# Mutating a minibinder against ScpB, one residue at a time

The target is the SMC-Scp complex subunit ScpB from Fructilactobacillus.

Target sequence: MSISAQLEALIYAAGASGIEIKQLAQISQLSMAVVRENVVKLVEASSAADYGLVIQQNGDLVTMSTKPEYDQAVRKVLNDDDSLLTPAMLETLTIVAYQQPITRLQVDEVRGVNSSVSLKNLQSLGLIIIAGQADEPGTPNLYRTTDLFLRAFGLTDLQQLPPLPVEQPTSDGAMYPARNDDEGEPE

Starting binder sequence: SAAMREFHRRFLRAYRSVKRGRDPEKAERELEEWQRFGHEKLGWGPFVLRMPWLYYDFEARRR

The predicted pose of the binder on its target:
């Protein structure tokens, strides 16, 4: 019936990984131009404050997700005990997010344990991808986060990742000398 | 920004309390306060706020 309604249903069915304009056009049997036009309408309609879901387009990838302001409520529905991200997966994802592009060995060096299972699981969830190969012997894969990672964590771009403190931690004792009389840090 | 500086100050305070381990109730309270500040003042969800903690801790262990 409605082109927008059909596309909305397809975007929902694609799940968290999203779906590209080309795929939407192929499945719906519409031109890419018609699909793009209607996706713009869906993005605009879903941005209204009265809707809890949002449709976003990043490049040619179209996704549907819950709005970030409802994250706490949504997580209660999902039950923390049933989280899809294990502690190992979250640790691995964190390292990739801050150090991408990165190889598995580099992730292992940071974690101190083998990360092959967590990387595989993060790939299957669509949160990371292989985005090239390192210029090293064996040409190991380089991992990066995806657009789905950004949307799943309520981010619009990687610059929104919480920045780390400017002051570097030490491995021993006190983190830093006392700095009570100098509160100025670079911004 | 002033908010970002306060976010990092609360982070470091909580981190030091956790790592020293002398007062677990204080450490937990400071961690919760840091997380609440980041969420309410800077807009980060509670799940993503686990990332800077984990990464900072990994960097500390490497050195």
């Amino acid at each position: 019936m409605s082109i927008s309604a059909q596309l909305e249903a397809l975007i929902y069915a694609a799940g968290a990984s999203g779906i590209e304009i080309k795929q939407l056009a192929q499945i719906s049997q519409l031109s890419m131009a018609v699909v793009r036009e209607n996706v713009v309408k869906l993005v605009e309609a879903s941005s209204a404050a009265d809707y809890g879901l949002v449709i976003q387009q990043n490049g040619d990838l179209v996704t549907m997700s819950t709005k970030p302001e409802y994250d706490q409520a949504v997580r209660k529905v999902l039950n923390d005990d049933d989280s899809l991200l294990t502690p190992a997966m979250l640790e691995t994802l964190t390292i990739v997010a801050y150090q991408q592009p990165i190889t598995r060995l580099q992730v292992d060096e940071v974690r101190g344990v083998n990360s092959s299972v967590s990387l595989k699981n993060l790939q299957s969830l669509g949160l990371i991808i292989i985005a090239g190969q390192a210029d090293e012997p064996g040409t190991p894969n380089l991992y990066r986060t995806t657009d789905l990672f950004l949307r799943a964590f309520g981010l619009t771009d990687l610059q929104q990742l919480p920045p780390l403190p400017v002051e570097q931690p030490t491995s021993d004792g006190a983190m830093y000398p006392a700095r009570n009389d100098d509160e100025g840090e670079p911004e | 920004s002033a908010a970002m500086r306060e976010f990092h100050r609360r982070f470091l305070r909580a981190y030091r309390s956790v790592k020293r381990g002398r007062d677990p109730e204080k450490a937990e309270r400071e961690l919760e306060e840091w997380q609440r500040f980041g969420h309410e003042k800077l807009g980060w969800g509670p799940f993503v706020l686990r990332m800077p903690w984990l990464y900072y801790d990994f960097e500390a262990r490497r050195r």

Every structure and every effect on binding described here comes from computation, with none measured in an experiment.

## Candidate 1: F11T

Binder F11 sits in helix 1, where its ring rests against target P165, and this mutation makes it a threonine. The candidate scores below its parent, the starting design.

The prediction no longer places the binder on the target with confidence, so there are no new contacts to interpret. Aromatic rings often stack well against proline, and a short, polar threonine probably cannot supply the same surface. F11 stays.

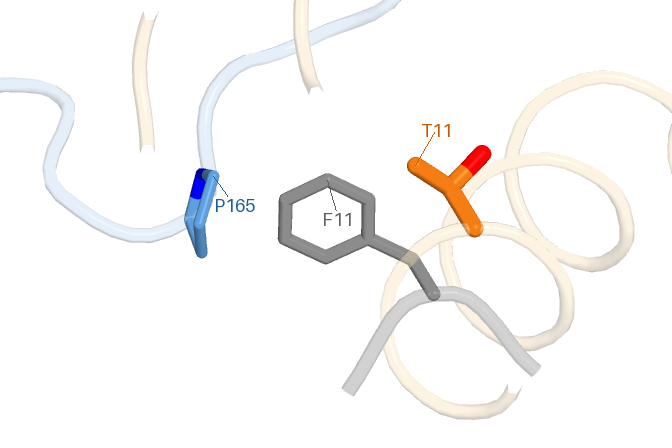
Binder mutation F11T beside target P165, with the old side chain in gray, the new one in orange and the target in blue. Dashes in these pictures mark polar contacts in a single prediction; only those that persist from model to model count as bonds in the text.

## Candidate 2: H39L

H39, in the binder's second helix, has no consistent contact with the target. With leucine in its place, predicted binding is essentially unchanged.

The leucine does not engage the target either. Binder Y56 picks up a contact with target E167, but to no evident benefit. Position 39 seems to lie outside the working interface, and the starting design remains the parent.

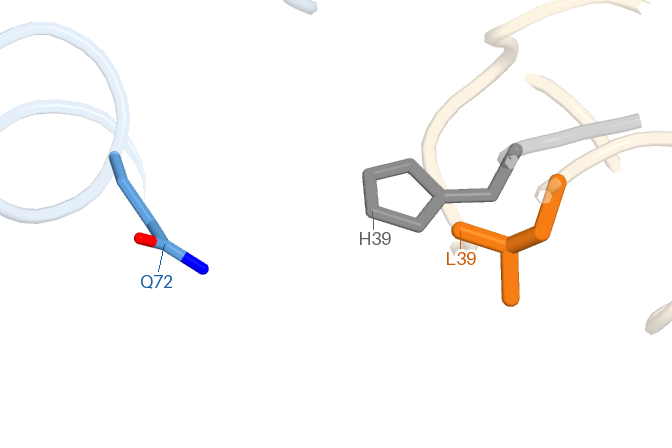
The H39L mutation on the binder, shown with target Q72.

## Candidate 3: Y55M

In binder helix 3, Y55 lies against target Y98, Q99 and L164 and forms a hydrogen bond with Q99. When it becomes methionine, predicted affinity is much higher.

M55 keeps those neighbors, gives up the hydrogen bond and also reaches target T94 and I95. Elsewhere, binder L12 gains a contact with target E167, while binder R62 loses target V110. A flexible, nonpolar side chain probably fits this largely hydrophobic patch better than a rigid ring does, by enough to outweigh the lost bond. The Y55M design becomes the parent.

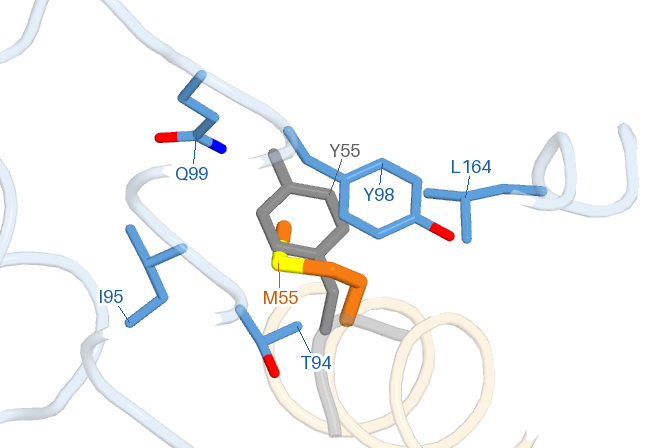
Binder Y55M among target T94, I95, Y98, Q99 and L164.

## Candidate 4: F47Q

This mutation puts glutamine at binder F47, a helix 3 residue that touches target F153 in the parent. The candidate comes out ahead in the prediction.

Q47 still meets F153, and it now contacts target N79 and hydrogen-bonds to its backbone. Binder V48 loses its own contact with F153. The site appears to suit a side chain with a mixed character, whose methylene groups can lie against an aromatic ring while its amide finds a polar partner. F47Q is carried forward along with Y55M.

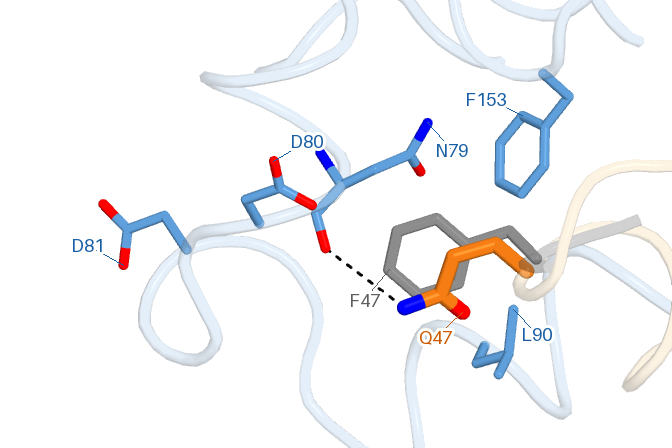
Binder F47Q with target N79, D80, D81, L90 and F153.

## Candidate 5: F58D

Farther along helix 3, binder F58 contacts target E91, I95, V110 and R111. Changing it to aspartate gives a candidate that scores far below the parent.

No reliable binding arrangement emerges for this variant. Although target R111 could in principle pair with a carboxylate, aspartate removes the broad nonpolar face that covers I95 and V110, and it brings a negative charge near E91. Either effect could contribute to the loss, and the mutation is dropped.

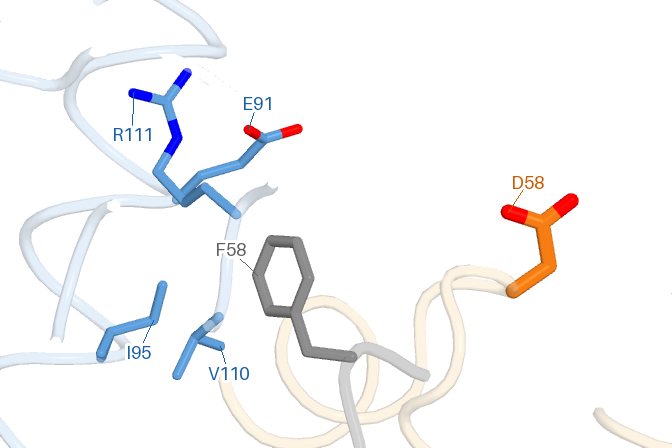
The binder's F58D variant laid onto the parent's pose, with target E91, I95, V110 and R111.

## Candidate 6: F7W

Binder F7, in helix 1, leans on target P162 and is enlarged here to tryptophan. Predicted binding is reduced.

W7 touches the same proline and nothing new. Around it, binder H8 loses target L164 and binder M51 loses target L93, while binder V48 and L54 gain target F153 and T94, respectively. The larger ring may disturb the surrounding fit, though this mixed exchange gives no clear cause. The parent keeps F7.

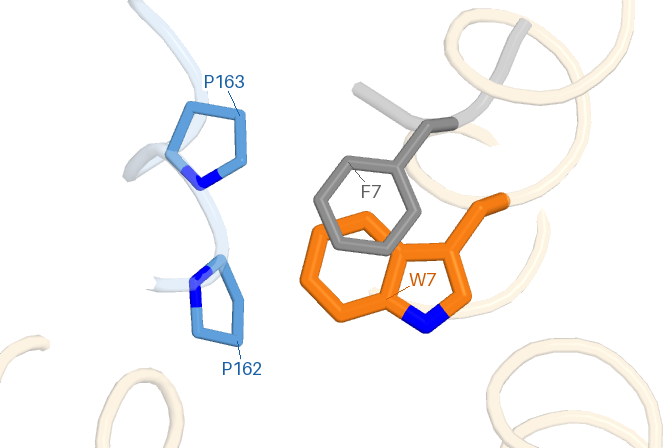
Binder F7W next to target P162 and P163.

## Candidate 7: H8W

The neighboring binder residue, H8, hydrogen-bonds to the backbone of target P163 and lies along P163, L164 and P165. A tryptophan at this position is inferior by the score.

W8 touches the same stretch of loop but makes no hydrogen bond, and the binder shifts on the target. Binder F7 and L12 come away from target P162 and P165, while binder V48 and L54 gain target F153 and T94. Tryptophan has an NH of its own, but its bulk probably keeps that group from sitting where histidine's does. H8 is retained.

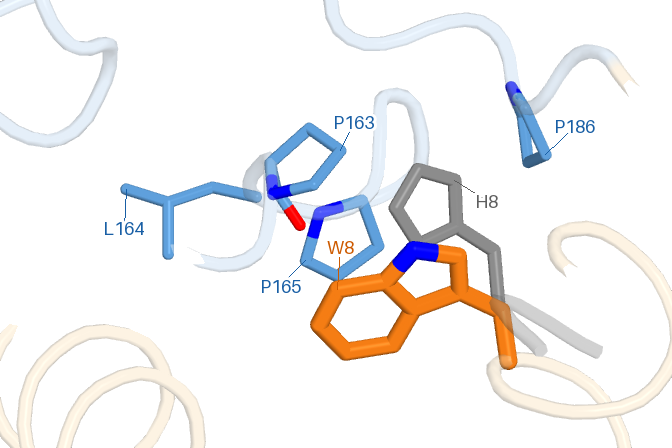
Binder H8W with target P163, L164, P165 and P186.

## Candidate 8: H8L

Leucine now replaces the same binder histidine, with its backbone hydrogen bond and its contacts along target P163 to P165. Predicted affinity is much lower than the parent's.

The modelled complex is too uncertain for its contacts to be read. Leucine is fairly close to histidine in size, but it is not flat and its side chain cannot hydrogen-bond, which suggests that nonpolar bulk alone is not enough here. The parent is unchanged.

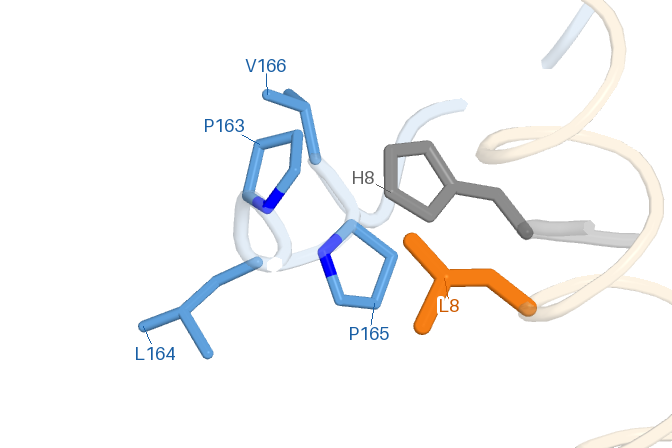
The binder's H8L variant superimposed on the parent's pose, near target P163, L164, P165 and V166.

## Candidate 9: F11L

Binder F11, still resting on target P165, is changed this time to leucine. The candidate comes out behind the parent in the prediction.

L11 makes no lasting contact with the target, and binder F7 loses target P162 as well. New contacts from binder V48 to target F153 and from binder M51 to target Y98 do not make up the difference. Since threonine and leucine both fall short, the position probably needs the reach or flat face of the ring, and phenylalanine stays.

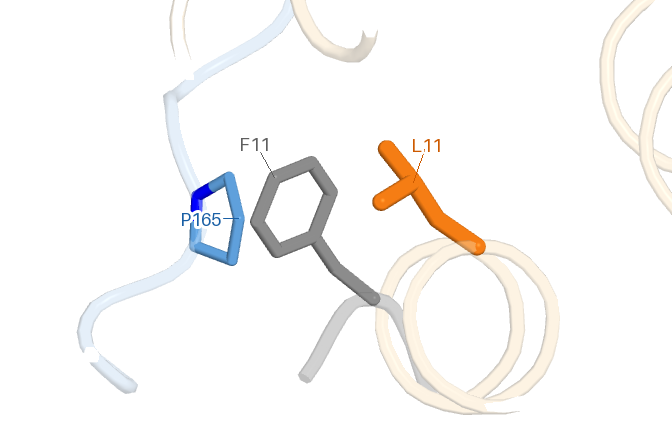
Binder F11L alongside target P165.

## Candidate 10: Y56I

In the parent, Y56 of binder helix 3 touches target P165 and hydrogen-bonds to target E167. Substituting isoleucine lowers the predicted affinity.

I56 keeps P165 and adds target Q168 and P169, but the hydrogen bond is gone. Binder M51 also loses target L93, while binder V48 and L54 gain target F153 and T94. The added contacts are apparently worth less than tyrosine's ring and hydroxyl, and a beta-branched residue may also sit less comfortably in the helix. Y56I is not kept.

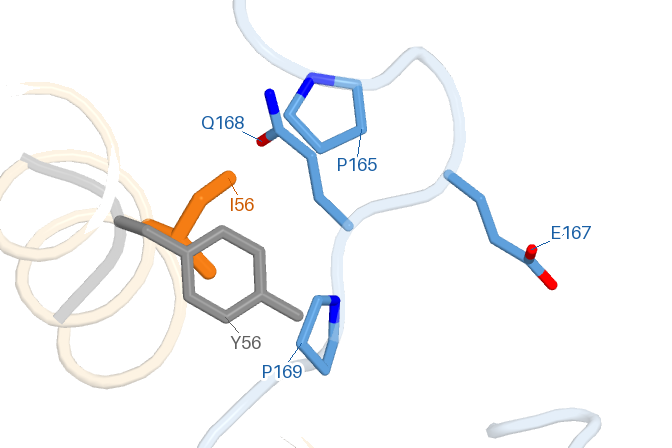
Binder Y56I with target P165, E167, Q168 and P169.

## Candidate 11: W44F

W44 lies in the binder loop before helix 3, where it covers target P162 and P163 and hydrogen-bonds to the backbone of target Q160. With phenylalanine there, predicted binding is sharply reduced.

F44 touches target L155 and P162, and the binder settles in a different position. Binder Q47 gains a hydrogen bond to the backbone of target D80, binder V48 trades target L155 for F153, and binder H8 loses target L164. Phenylalanine lacks both the indole NH and the wider ring system, which together probably anchor this loop. The parent keeps W44.

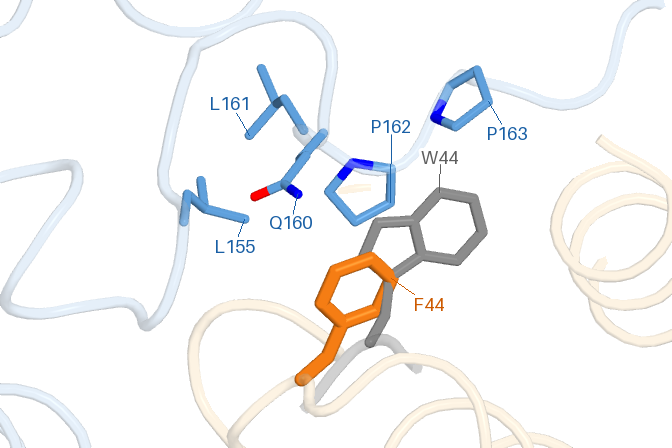
Binder W44F beside target L155, Q160, L161, P162 and P163.

## Candidate 12: H8I

Isoleucine takes the place of binder H8, the helix 1 residue that bonds to the backbone of target P163 and also touches L164 and P165. By the score, this candidate is far inferior to the parent.

The binder moves, leaving I8 against target P163 and M175 with no hydrogen bond. Binder L12, V48 and M51 gain target M175, F153 and Y98, respectively. None of the tested replacements for H8 shows its backbone bond, so the likeliest reading is that this site needs a compact ring with a well-placed donor. Histidine stays.

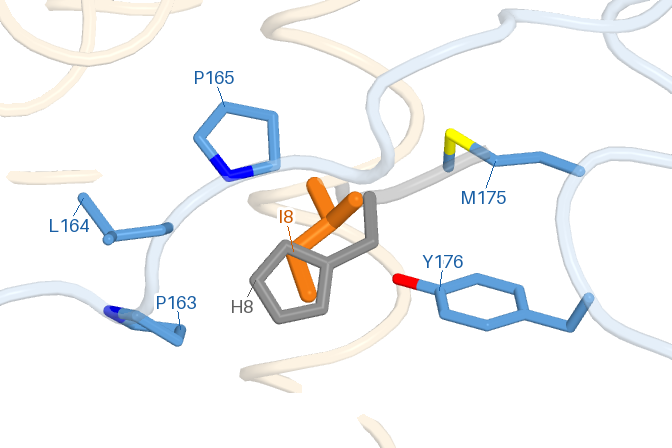
Binder H8I with target P163, L164, P165, M175 and Y176.

## Candidate 13: P52M

Binder P52 sits within helix 3 and touches target P162. Mutated to methionine, it gives a candidate that scores above the parent.

M52 holds on to P162 and extends to target P165. The binder shifts, with its V48 exchanging target L155 for F153 and its H8 losing target L164. The longer side chain plausibly fills space along the proline-rich loop. Removing a proline may also help the helix, and the two effects cannot be separated here. P52M joins F47Q and Y55M in the new parent.

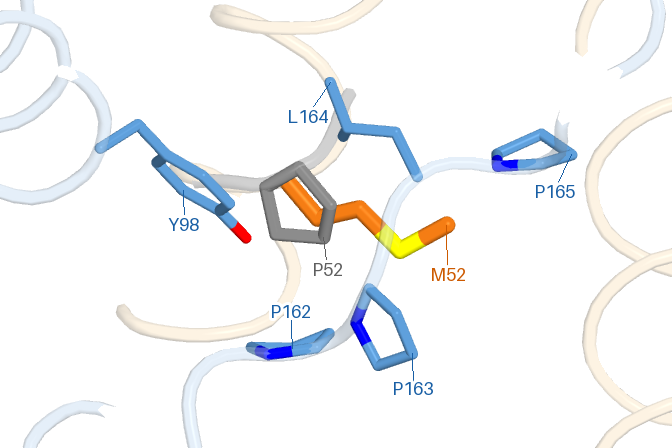
Binder P52M with target Y98 and the stretch from P162 to P165.

## Candidate 14: M55Y

This mutation returns tyrosine to binder position 55, where methionine contacts target T94, I95, Y98, Q99 and L164. Predicted affinity is lower.

Y55 restores the hydrogen bond to Q99 and keeps every neighbor except I95, while binder H8 and M52 both gain target L164. Methionine is thus favored in two different backgrounds, and in both it reaches target I95 where tyrosine does not. That supports the idea that nonpolar fit matters more here than the hydrogen bond. M55 is retained.

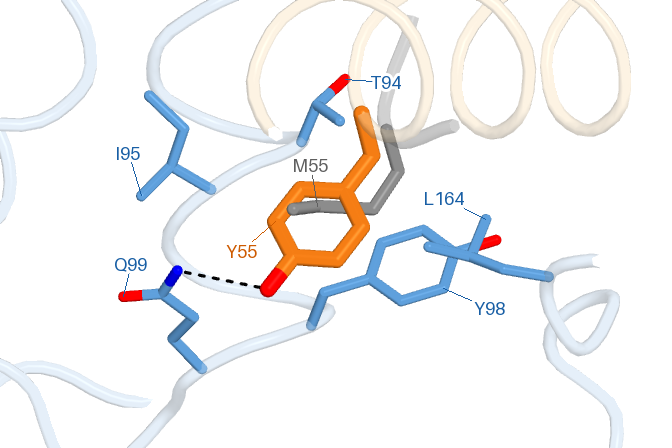
Binder M55Y among target T94, I95, Y98, Q99 and L164.

## Candidate 15: R16L

R16, in binder helix 1, touches target M175 in the parent. A leucine there scores about level with it.

L16 only grazes target P169. Giving up the charge and the M175 contact has little apparent cost, which suggests a peripheral position. With no gain from the mutation, R16 stays.

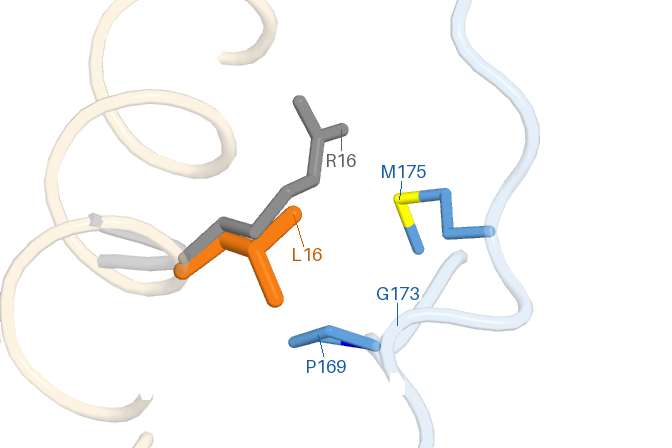
Binder R16L near target P169, G173 and M175.

## The final design and what the predictions favor

The best design of the series is candidate 13, which carries F47Q, P52M and Y55M. It scores far above the start, and its interface is predicted with confidence.

Final binder sequence: SAAMREFHRRFLRAYRSVKRGRDPEKAERELEEWQRFGHEKLGWGPQVLRMMWLMYDFEARRR

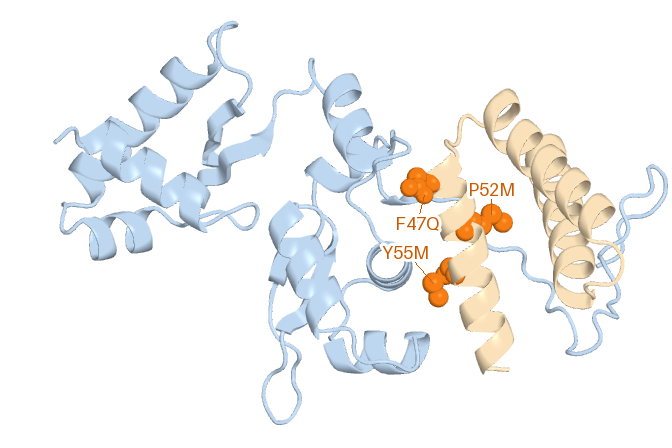
The whole final complex, with the target in pale blue, the binder in pale orange and the side chains that differ from the start as orange spheres.

Along the target's proline-rich stretch from P162 to P165, the predictions favor rings of particular sizes: phenylalanine at binder positions 7 and 11, histidine at 8, tryptophan at 44 and tyrosine at 56. Binder H8 and W44 also hydrogen-bond to the target backbone, and they are among the most costly residues to replace. At binder position 52, methionine is preferred to proline and spans target P162 and P165.

Against the target's helices, the favored surface is mostly nonpolar and comes from binder helix 3. It has a flexible methionine at 55 and a phenylalanine at 58, with the untested M51 and L54 also in contact. Glutamine is preferred to phenylalanine at binder position 47, although its hydrogen bond to target N79 is not evident in the final model.

The predictions argue against aspartate at binder position 58, aliphatic or oversized residues at 8, smaller side chains at 11, 44 and 56, and a larger ring at 7. Leucine at 16 or 39 makes little difference. Several lower-scoring candidates gain contacts or even a hydrogen bond, so what this target appears to reward is close nonpolar fit that leaves the backbone bonds of binder H8 and W44 intact.